# Redesigning a minibinder against the Por secretion system C-terminal sorting domain

The target is the Por secretion system C-terminal sorting domain from *Raineya orbicola*.

Target sequence: MYNPVLENWAVERVYPNPAQNKANIDLVALFDENYTIKLFNLQGIEMYEQKGSINKGFNQIEVQFGNNLPKGTYLLLLTTPSQMYQHKLIVQ

Starting binder, 65 residues: DLATGNVSPETARRLRQIIGALTLILVALYAAEDASTSRRARREIRRAIAETREVLGAIVDLIPN

Modelled complex:
């Protein structure tokens, strides 16, 4: 267990997983920031991108990657200027 | 009271540590909810989640902008 101090935001959960055409990220933030979400396939190719805002307090980000994303395993990368978070997302 | 938003750097650091710990508790509670097959247990876990998120939100409000 490493440092539990929250820098700027922390992810509570990513769901559903597996997902079909969208997934949600619940997170808590200490400050407002702009985010970028990317989905990469296992070859490291970016297949989806979404941008938006995180507000102080609780946030639910709906990642609307749609029905045209090939089924498989993706790396979900959530970034802001301050930090990043990675999550394995299975699309079915 | 800390509601005015003028907290010392030391107090702000301690509040951020508490927020971090509560977030880890939430992650564990969501995992427990997903693993549970009992409707009664899931209901109690959801209640614990709601209470934890309420406290977490209140503490976040104490952190200066």
């Amino acid at each position: 267990m490493y440092n539990p101090v929250l820098e700027n935001w922390a992810v509570e959960r990513v769901y559903p997983n597996p997902a079909q055409n969208k997934a949600n990220i619940d997170l808590v933030a200490l400050f407002d920031e702009n985010y970028t979400i990317k989905l990469f396939n296992l070859q490291g190719i970016e297949m989806y991108e979404q941008k938006g805002s995180i507000n102080k307090g609780f946030n639910q980000i709906e990642v609307q990657f749609g029905n045209n994303l090939p089924k498989g395993t993706y790396l979900l990368l959530l970034t802001t200027p301050s930090q990043m978070y990675q999550h394995k997302l299975i699309v079915q | 009271d800390l509601a005015t938003g003028n907290v010392s750097p030391e107090t702000a650091r301690r509040l951020r540590q508490i927020i971090g710990a509560l977030t880890l508790i939430l992650v564990a509670l969501y995992a427990a909810e997903d693993a549970s097959t009992s409707r009664r247990a899931r209901r109690e876990i959801r209640r614990a989640i709601a209470e934890t998120r309420e406290v977490l939100g209140a503490i976040v409000d104490l952190i200066p902008n």

Every structure here is a computed model, and every change in binding was judged by a structure predictor's confidence in the interface, not by a lab experiment.

## 1. I63W, in the binder's C-terminal loop

The binder carrying I63W was predicted to underperform the template, here the starting design, by a clear margin. Ile63 sat against the target's Phe31, and its backbone hydrogen-bonded to the target's Lys56. Trp63 kept both contacts and added the target's Leu30. On paper that is a gain, so the contacts don't explain the loss; one possibility is that the much larger ring fit less comfortably. The template stayed as it was.

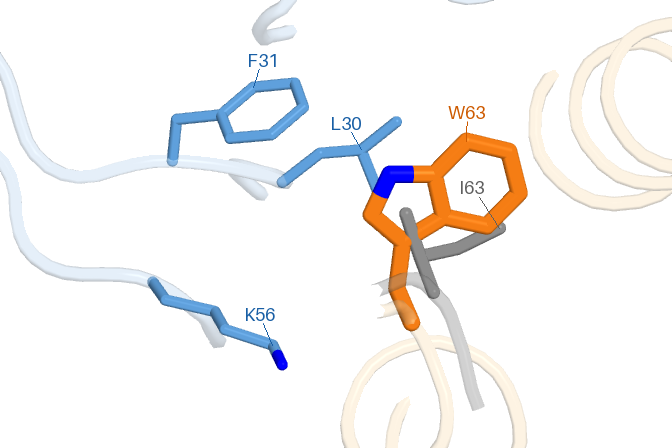
The I63W mutation near the target's Leu30, Phe31 and Lys56, with the old side chain in gray, the new one in orange and the target's residues in blue. Only one of the repeated predictions is pictured each time, with dashes for its possible hydrogen bonds; the discussion ignores those that don't recur across predictions.

## 2. G57M/V60Y, both on helix 2

The G57M/V60Y mutant fell far behind the template in predicted binding. In the template, the binder's Gly57 only grazed the target's Phe58, while Val60 nestled against Leu30 and Lys56 of the target. With Met57 and Tyr60 in place, the model no longer settled on a trustworthy arrangement, so there are no new contacts to interpret. Both mutations added bulk to a helix face lying close to the target, which may be the problem, but the pair can't be separated. Neither was kept.

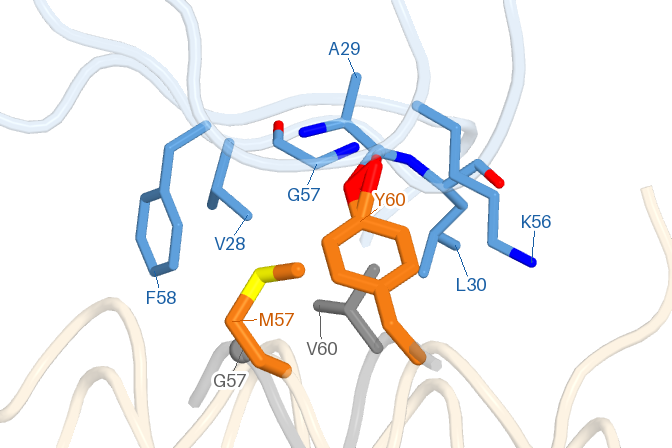
The G57M and V60Y mutations near the target's Val28, Ala29, Leu30, Lys56, Gly57 and Phe58.

## 3. G20K/V27E, both on helix 1

The G20K/V27E variant was expected to bind the target about as tightly as the template. Gly20 had made only slight contact with the target's Pro4 and Leu6; Lys20 reached the target's Glu7 and formed a salt bridge. Val27 had rested on the target's Glu12, and Glu27 largely lost that contact, as expected when two negative charges meet. Binder residue Arg16 also gave up its hydrogen bonds to Leu6. Gains and losses may have cancelled out. The template was unchanged.

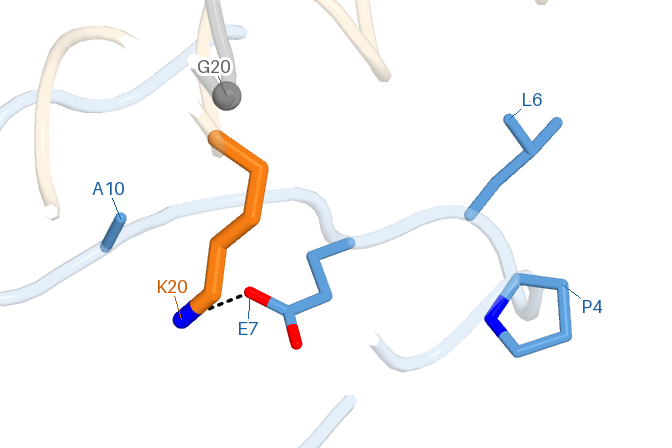
The G20K mutation near the target's Pro4, Leu6, Glu7 and Ala10.

## 4. T23H, on helix 1

With T23H, the binder was predicted to outperform the template. Thr23 had touched only the target's Ala10. His23 covered Ala10, Val11 and Glu12, and its side chain hydrogen-bonded to the backbone of Val11. A larger side chain that is both aromatic and polar plausibly suits this strand, where it can cover a surface and still make a hydrogen bond. The gain came even though the backbone hydrogen bond between the binder's Arg16 and the target's Leu6 was lost. T23H was carried forward.

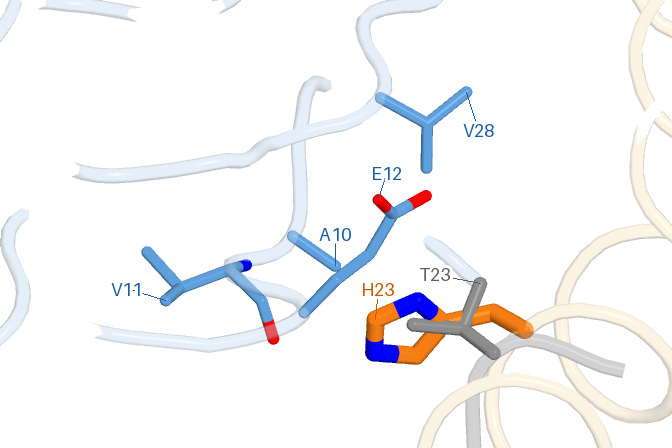
The T23H mutation near the target's Ala10, Val11, Glu12 and Val28.

## 5. Y30R, on helix 1

The Y30R mutant beat the new template in predicted binding. Tyr30 had lain across the target's Glu12 and Arg13. Arg30 still covered both and added a salt bridge with Glu12, although it also brought a positive charge close to Arg13. The likeliest reason for the gain is the new pairing of opposite charges, which seems to outweigh that repulsion. Y30R joined T23H in the template.

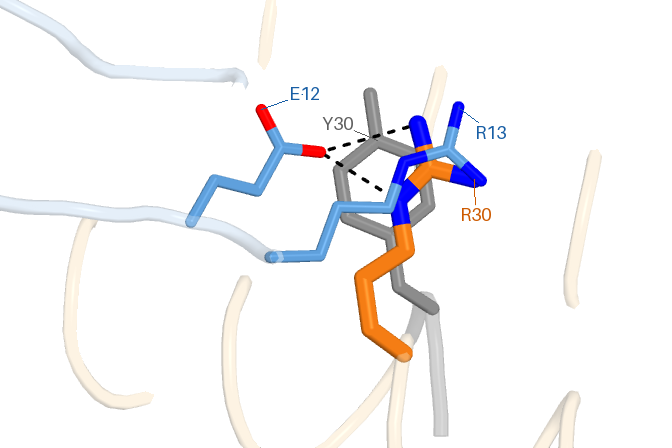
The Y30R mutation near the target's Glu12 and Arg13.

## 6. R30W/R53L, on helices 1 and 2

The variant with R30W and R53L was expected to bind the target far less tightly than the template. Arg30 and Arg53, one on each helix, had both formed salt bridges with the target's Glu12, and Arg53 also lay against Phe58. With Trp30 and Leu53, the model gave no reliable placement. Removing both positive partners of Glu12 at once probably hurt, though the trial can't say which one mattered more. Both arginines stayed.

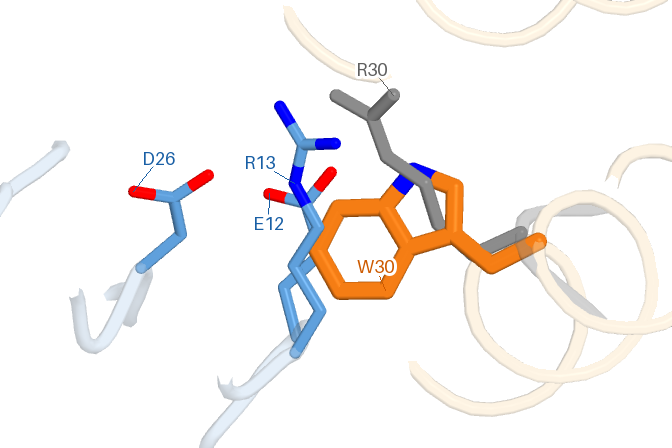
The R30W mutation, laid onto the earlier design's pose, near the target's Glu12, Arg13 and Asp26.

## 7. R30K, on helix 1

The binder carrying R30K was predicted to fall far short of the template, even though the positive charge was preserved. Lys30 held the salt bridge with the target's Glu12, added one with Asp26, and remained close to Arg13. What it lost was its packing against Glu12, and Arg53 of the binder no longer paired with Glu12 either. Arginine's larger, flatter end group may cover this patch better than lysine's, but the contacts don't fully account for so large a drop. Arg30 was retained.

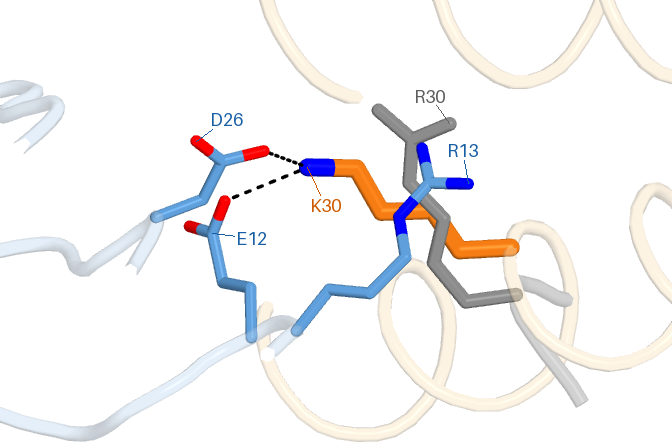
The R30K mutation near the target's Glu12, Arg13 and Asp26.

## 8. R16L/L56V, on helices 1 and 2

The R16L/L56V mutant did far worse than the template in predicted binding. Leu16 lay against the target's Leu30, just as Arg16 had. Leu56 had spanned the target's Val28 and Phe58, while the shorter Val56 reached only Phe58. Elsewhere, the binder's Ile19 lost Leu30 and its Ile63 lost Phe31. Less greasy contact overall is a reasonable explanation, but the two mutations came together and neither can be blamed alone. The template kept Arg16 and Leu56.

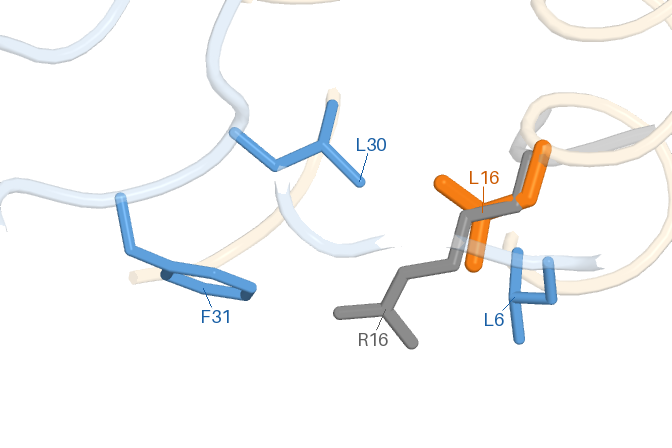
The R16L mutation near the target's Leu6, Leu30 and Phe31.

## 9. H23Y/V27I, both on helix 1

The H23Y/V27I variant was expected to bind about as tightly as the template. Tyr23 reproduced what His23 had done: it covered the target's Ala10 and Val11, and its side chain hydrogen-bonded to Val11's backbone. Ile27, slightly larger than Val27, rested more firmly on Glu12. Tyrosine is also both aromatic and polar, which probably explains why it could stand in for histidine. The template went on with His23 and Val27.

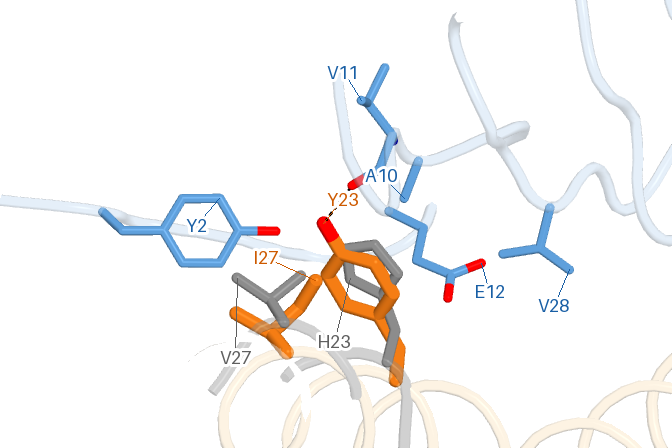
The H23Y and V27I mutations near the target's Tyr2, Ala10, Val11, Glu12 and Val28.

## 10. T52V, on helix 2

The binder with T52V was predicted to match the template. Neither Thr52 nor Val52 made any lasting contact with the target, so exchanging a polar side chain for a greasy one of similar size had little at the interface to disturb. Thr52 remained.

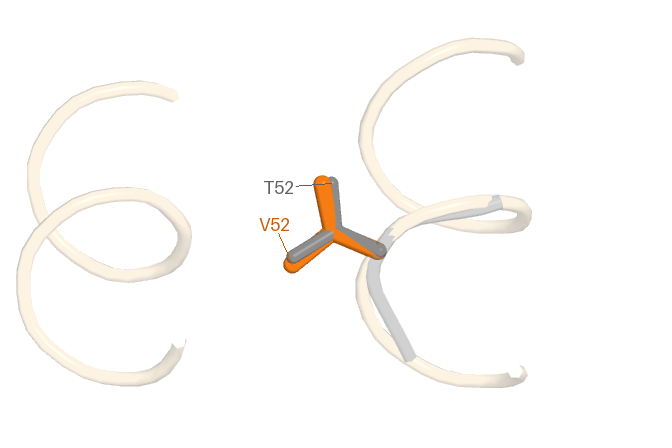
The T52V mutation, with no target residue close enough to be drawn.

## 11. Q17L/I49Y, on helices 1 and 2

The Q17L/I49Y mutant trailed the template in predicted binding. Each new side chain gained contacts: Leu17 settled on the target's Pro4 and Val5, where Gln17 had made only slight contact with Pro4, and Tyr49 met Glu12 with a hydrogen bond, where Ile49 had touched nothing. Yet the binder's Leu26 and Arg30 lost their packing on Glu12, and Arg53 lost its salt bridge there. Tyr49 may have crowded the arginines around Glu12, but the trial doesn't isolate it. Neither mutation was adopted.

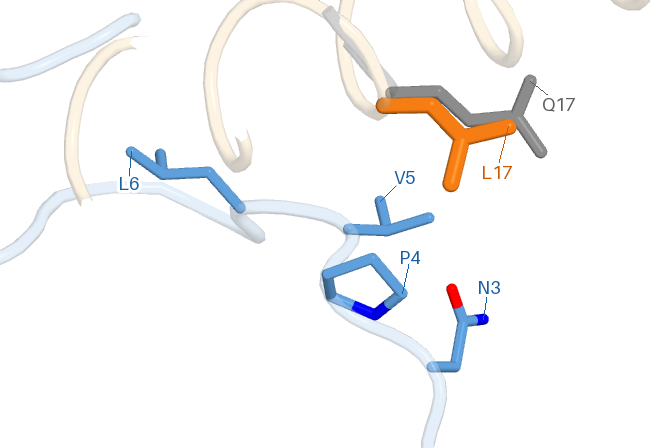
The Q17L mutation near the target's Asn3, Pro4, Val5 and Leu6.

## 12. T4N, near the binder's N-terminus

The T4N variant was expected to bind as tightly as the template. Position 4 lies in a loop away from the target, and neither Thr4 nor Asn4 made a steady contact. One small polar residue replaced another, with nothing at the interface to gain or lose. Thr4 stayed.

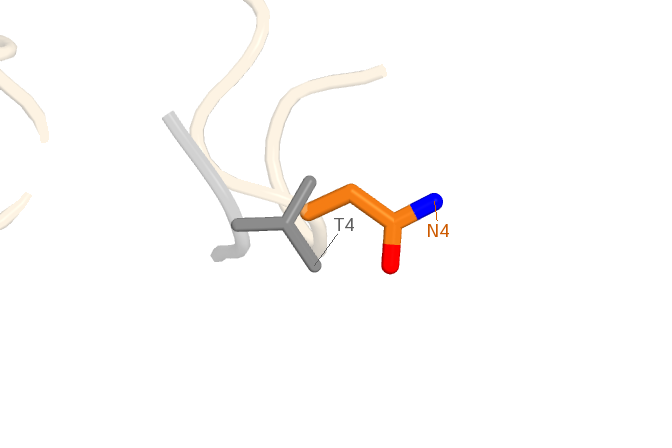
The T4N mutation, with no target residue close enough to be drawn.

## 13. I19Y/R53S, on helices 1 and 2

The binder carrying I19Y and R53S was predicted to be much weaker than the template. Ile19 had rested on the target's Leu30, and Arg53 had paired with Glu12 while lying against Phe58. With Tyr19 and Ser53, the model found no dependable pose. Serine is too short and uncharged to replace Arg53's salt bridge, which may be part of the reason, but Tyr19's added bulk could equally have contributed. Both original residues stayed.

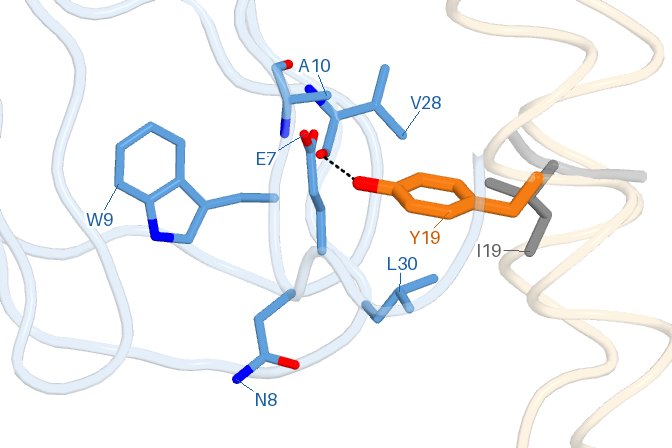
The I19Y mutation near the target's Glu7, Asn8, Trp9, Ala10, Val28 and Leu30.

## 14. I19A/S36T, on helix 1 and in a loop

The I19A/S36T mutant outdid the template in predicted binding. Ile19 had rested on the target's Leu30; the smaller Ala19 touched Leu6 instead, and the binder's Ile63 moved from Phe31 onto Leu30. Position 36 made no steady contact before or after. The smaller side chain may have let the surfaces settle together better, but S36T was never tested separately, so the credit remains shared. Both mutations entered the template.

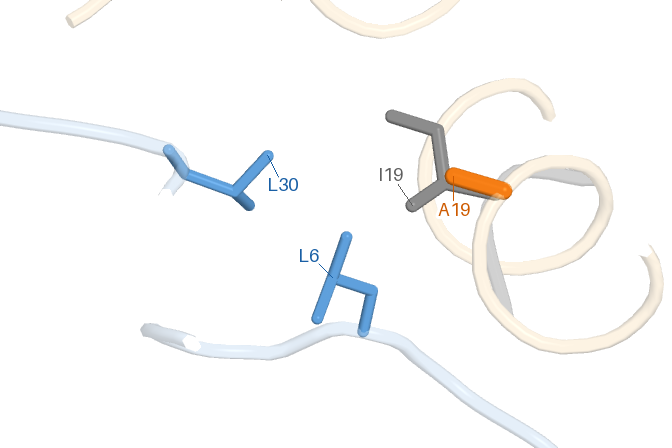
The I19A mutation near the target's Leu6 and Leu30.

## 15. P64G, in the C-terminal loop

The P64G variant was expected to bind less tightly than the template. Pro64 had no steady contact of its own, and Gly64 only brushed the target's Lys56. The visible cost was next door, where the binder's Asn65 lost its hydrogen bond to Lys56. Glycine is far more flexible than proline, so the chain end may have been held less firmly in place. Pro64 was kept.

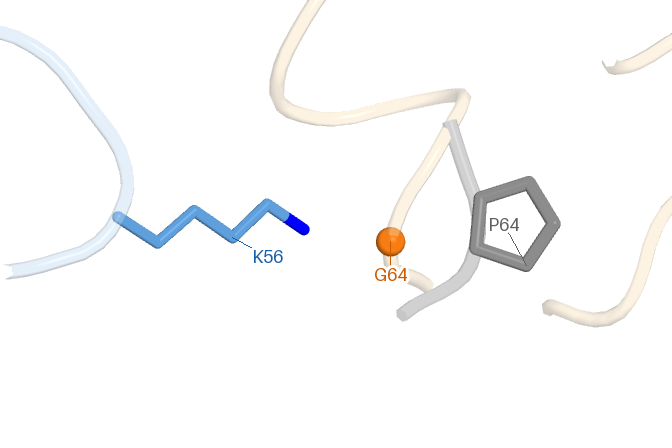
The P64G mutation near the target's Lys56.

## 16. V60F, on helix 2

With V60F, the binder was predicted to perform far worse than the template. Val60 had sat against the target's Leu30 and Lys56. Phe60 touched more of the target, namely Val28, Leu30, Gly57 and Phe58, and its backbone hydrogen-bonded to Lys56. The contact list therefore doesn't explain the drop. A ring may simply be too bulky here, which would also fit the earlier double mutant containing V60Y. Val60 stayed.

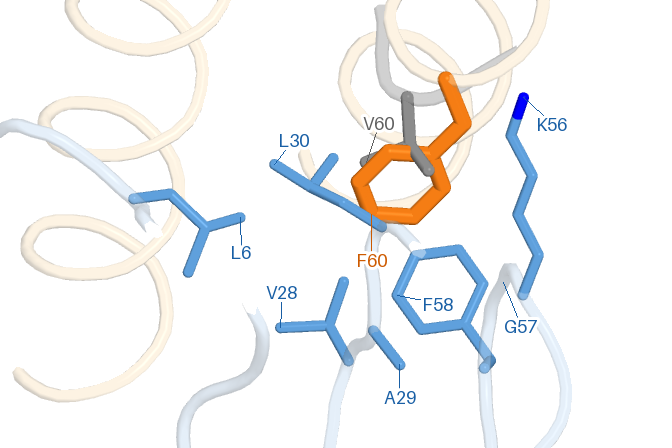
The V60F mutation near the target's Leu6, Val28, Ala29, Leu30, Lys56, Gly57 and Phe58.

## 17. L24F, on helix 1

The L24F mutant was predicted to equal the template. Leu24 had rested on the target's Pro4, whereas Phe24 turned to Tyr2. One greasy contact replaced another, which may be why little changed. Leu24 stayed.

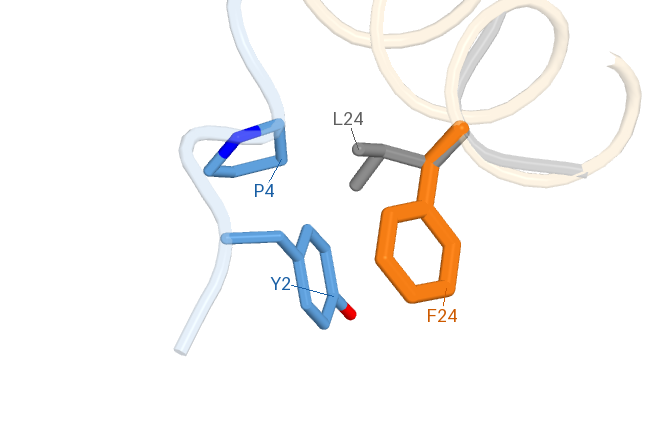
The L24F mutation near the target's Tyr2 and Pro4.

## The final design

The best design overall was the template from trial 14, carrying T23H, Y30R, I19A and S36T. It was predicted to bind far better than the starting binder.

Final binder sequence: DLATGNVSPETARRLRQIAGALHLILVALRAAEDATTSRRARREIRRAIAETREVLGAIVDLIPN

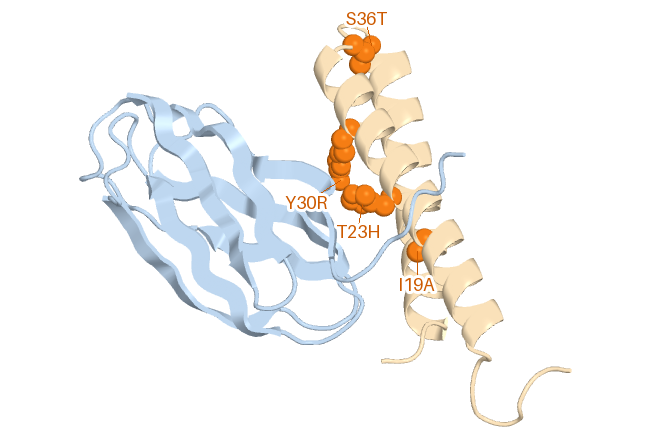
The whole final complex, with the target in pale blue, the binder in pale orange and the side chains that differ from the start as orange spheres.

## What this target wants from a binder

The predictions favor a binder that treats the target's Glu12 as an anchor. Position 30 wants arginine: it improved on tyrosine, and lysine fell far short despite keeping the charge. Arg53 also pairs with Glu12 and looks worth keeping, though it was replaced only alongside other mutations. Position 23 favors a side chain that is both aromatic and polar, to cover Ala10 and Val11 and hydrogen-bond to Val11's backbone; histidine improved on threonine, and tyrosine held level when paired with V27I.

Around the target's Leu6, Leu30 and Lys56, size matters. Position 60 favors compact valine, and position 63 favors isoleucine over tryptophan. Alanine at position 19 looks promising, though its gain was shared with S36T. Leu56 and Arg16 are sensible to keep, on the weaker evidence of one double mutant. Position 24 accepts either leucine or phenylalanine, and Pro64 seems to help Asn65 reach Lys56.

The main things to avoid are aromatic bulk at position 60 and any change that pulls the arginines off Glu12. Extra contacts alone are a poor guide: I63W and V60F both gained them and were still predicted to bind less well.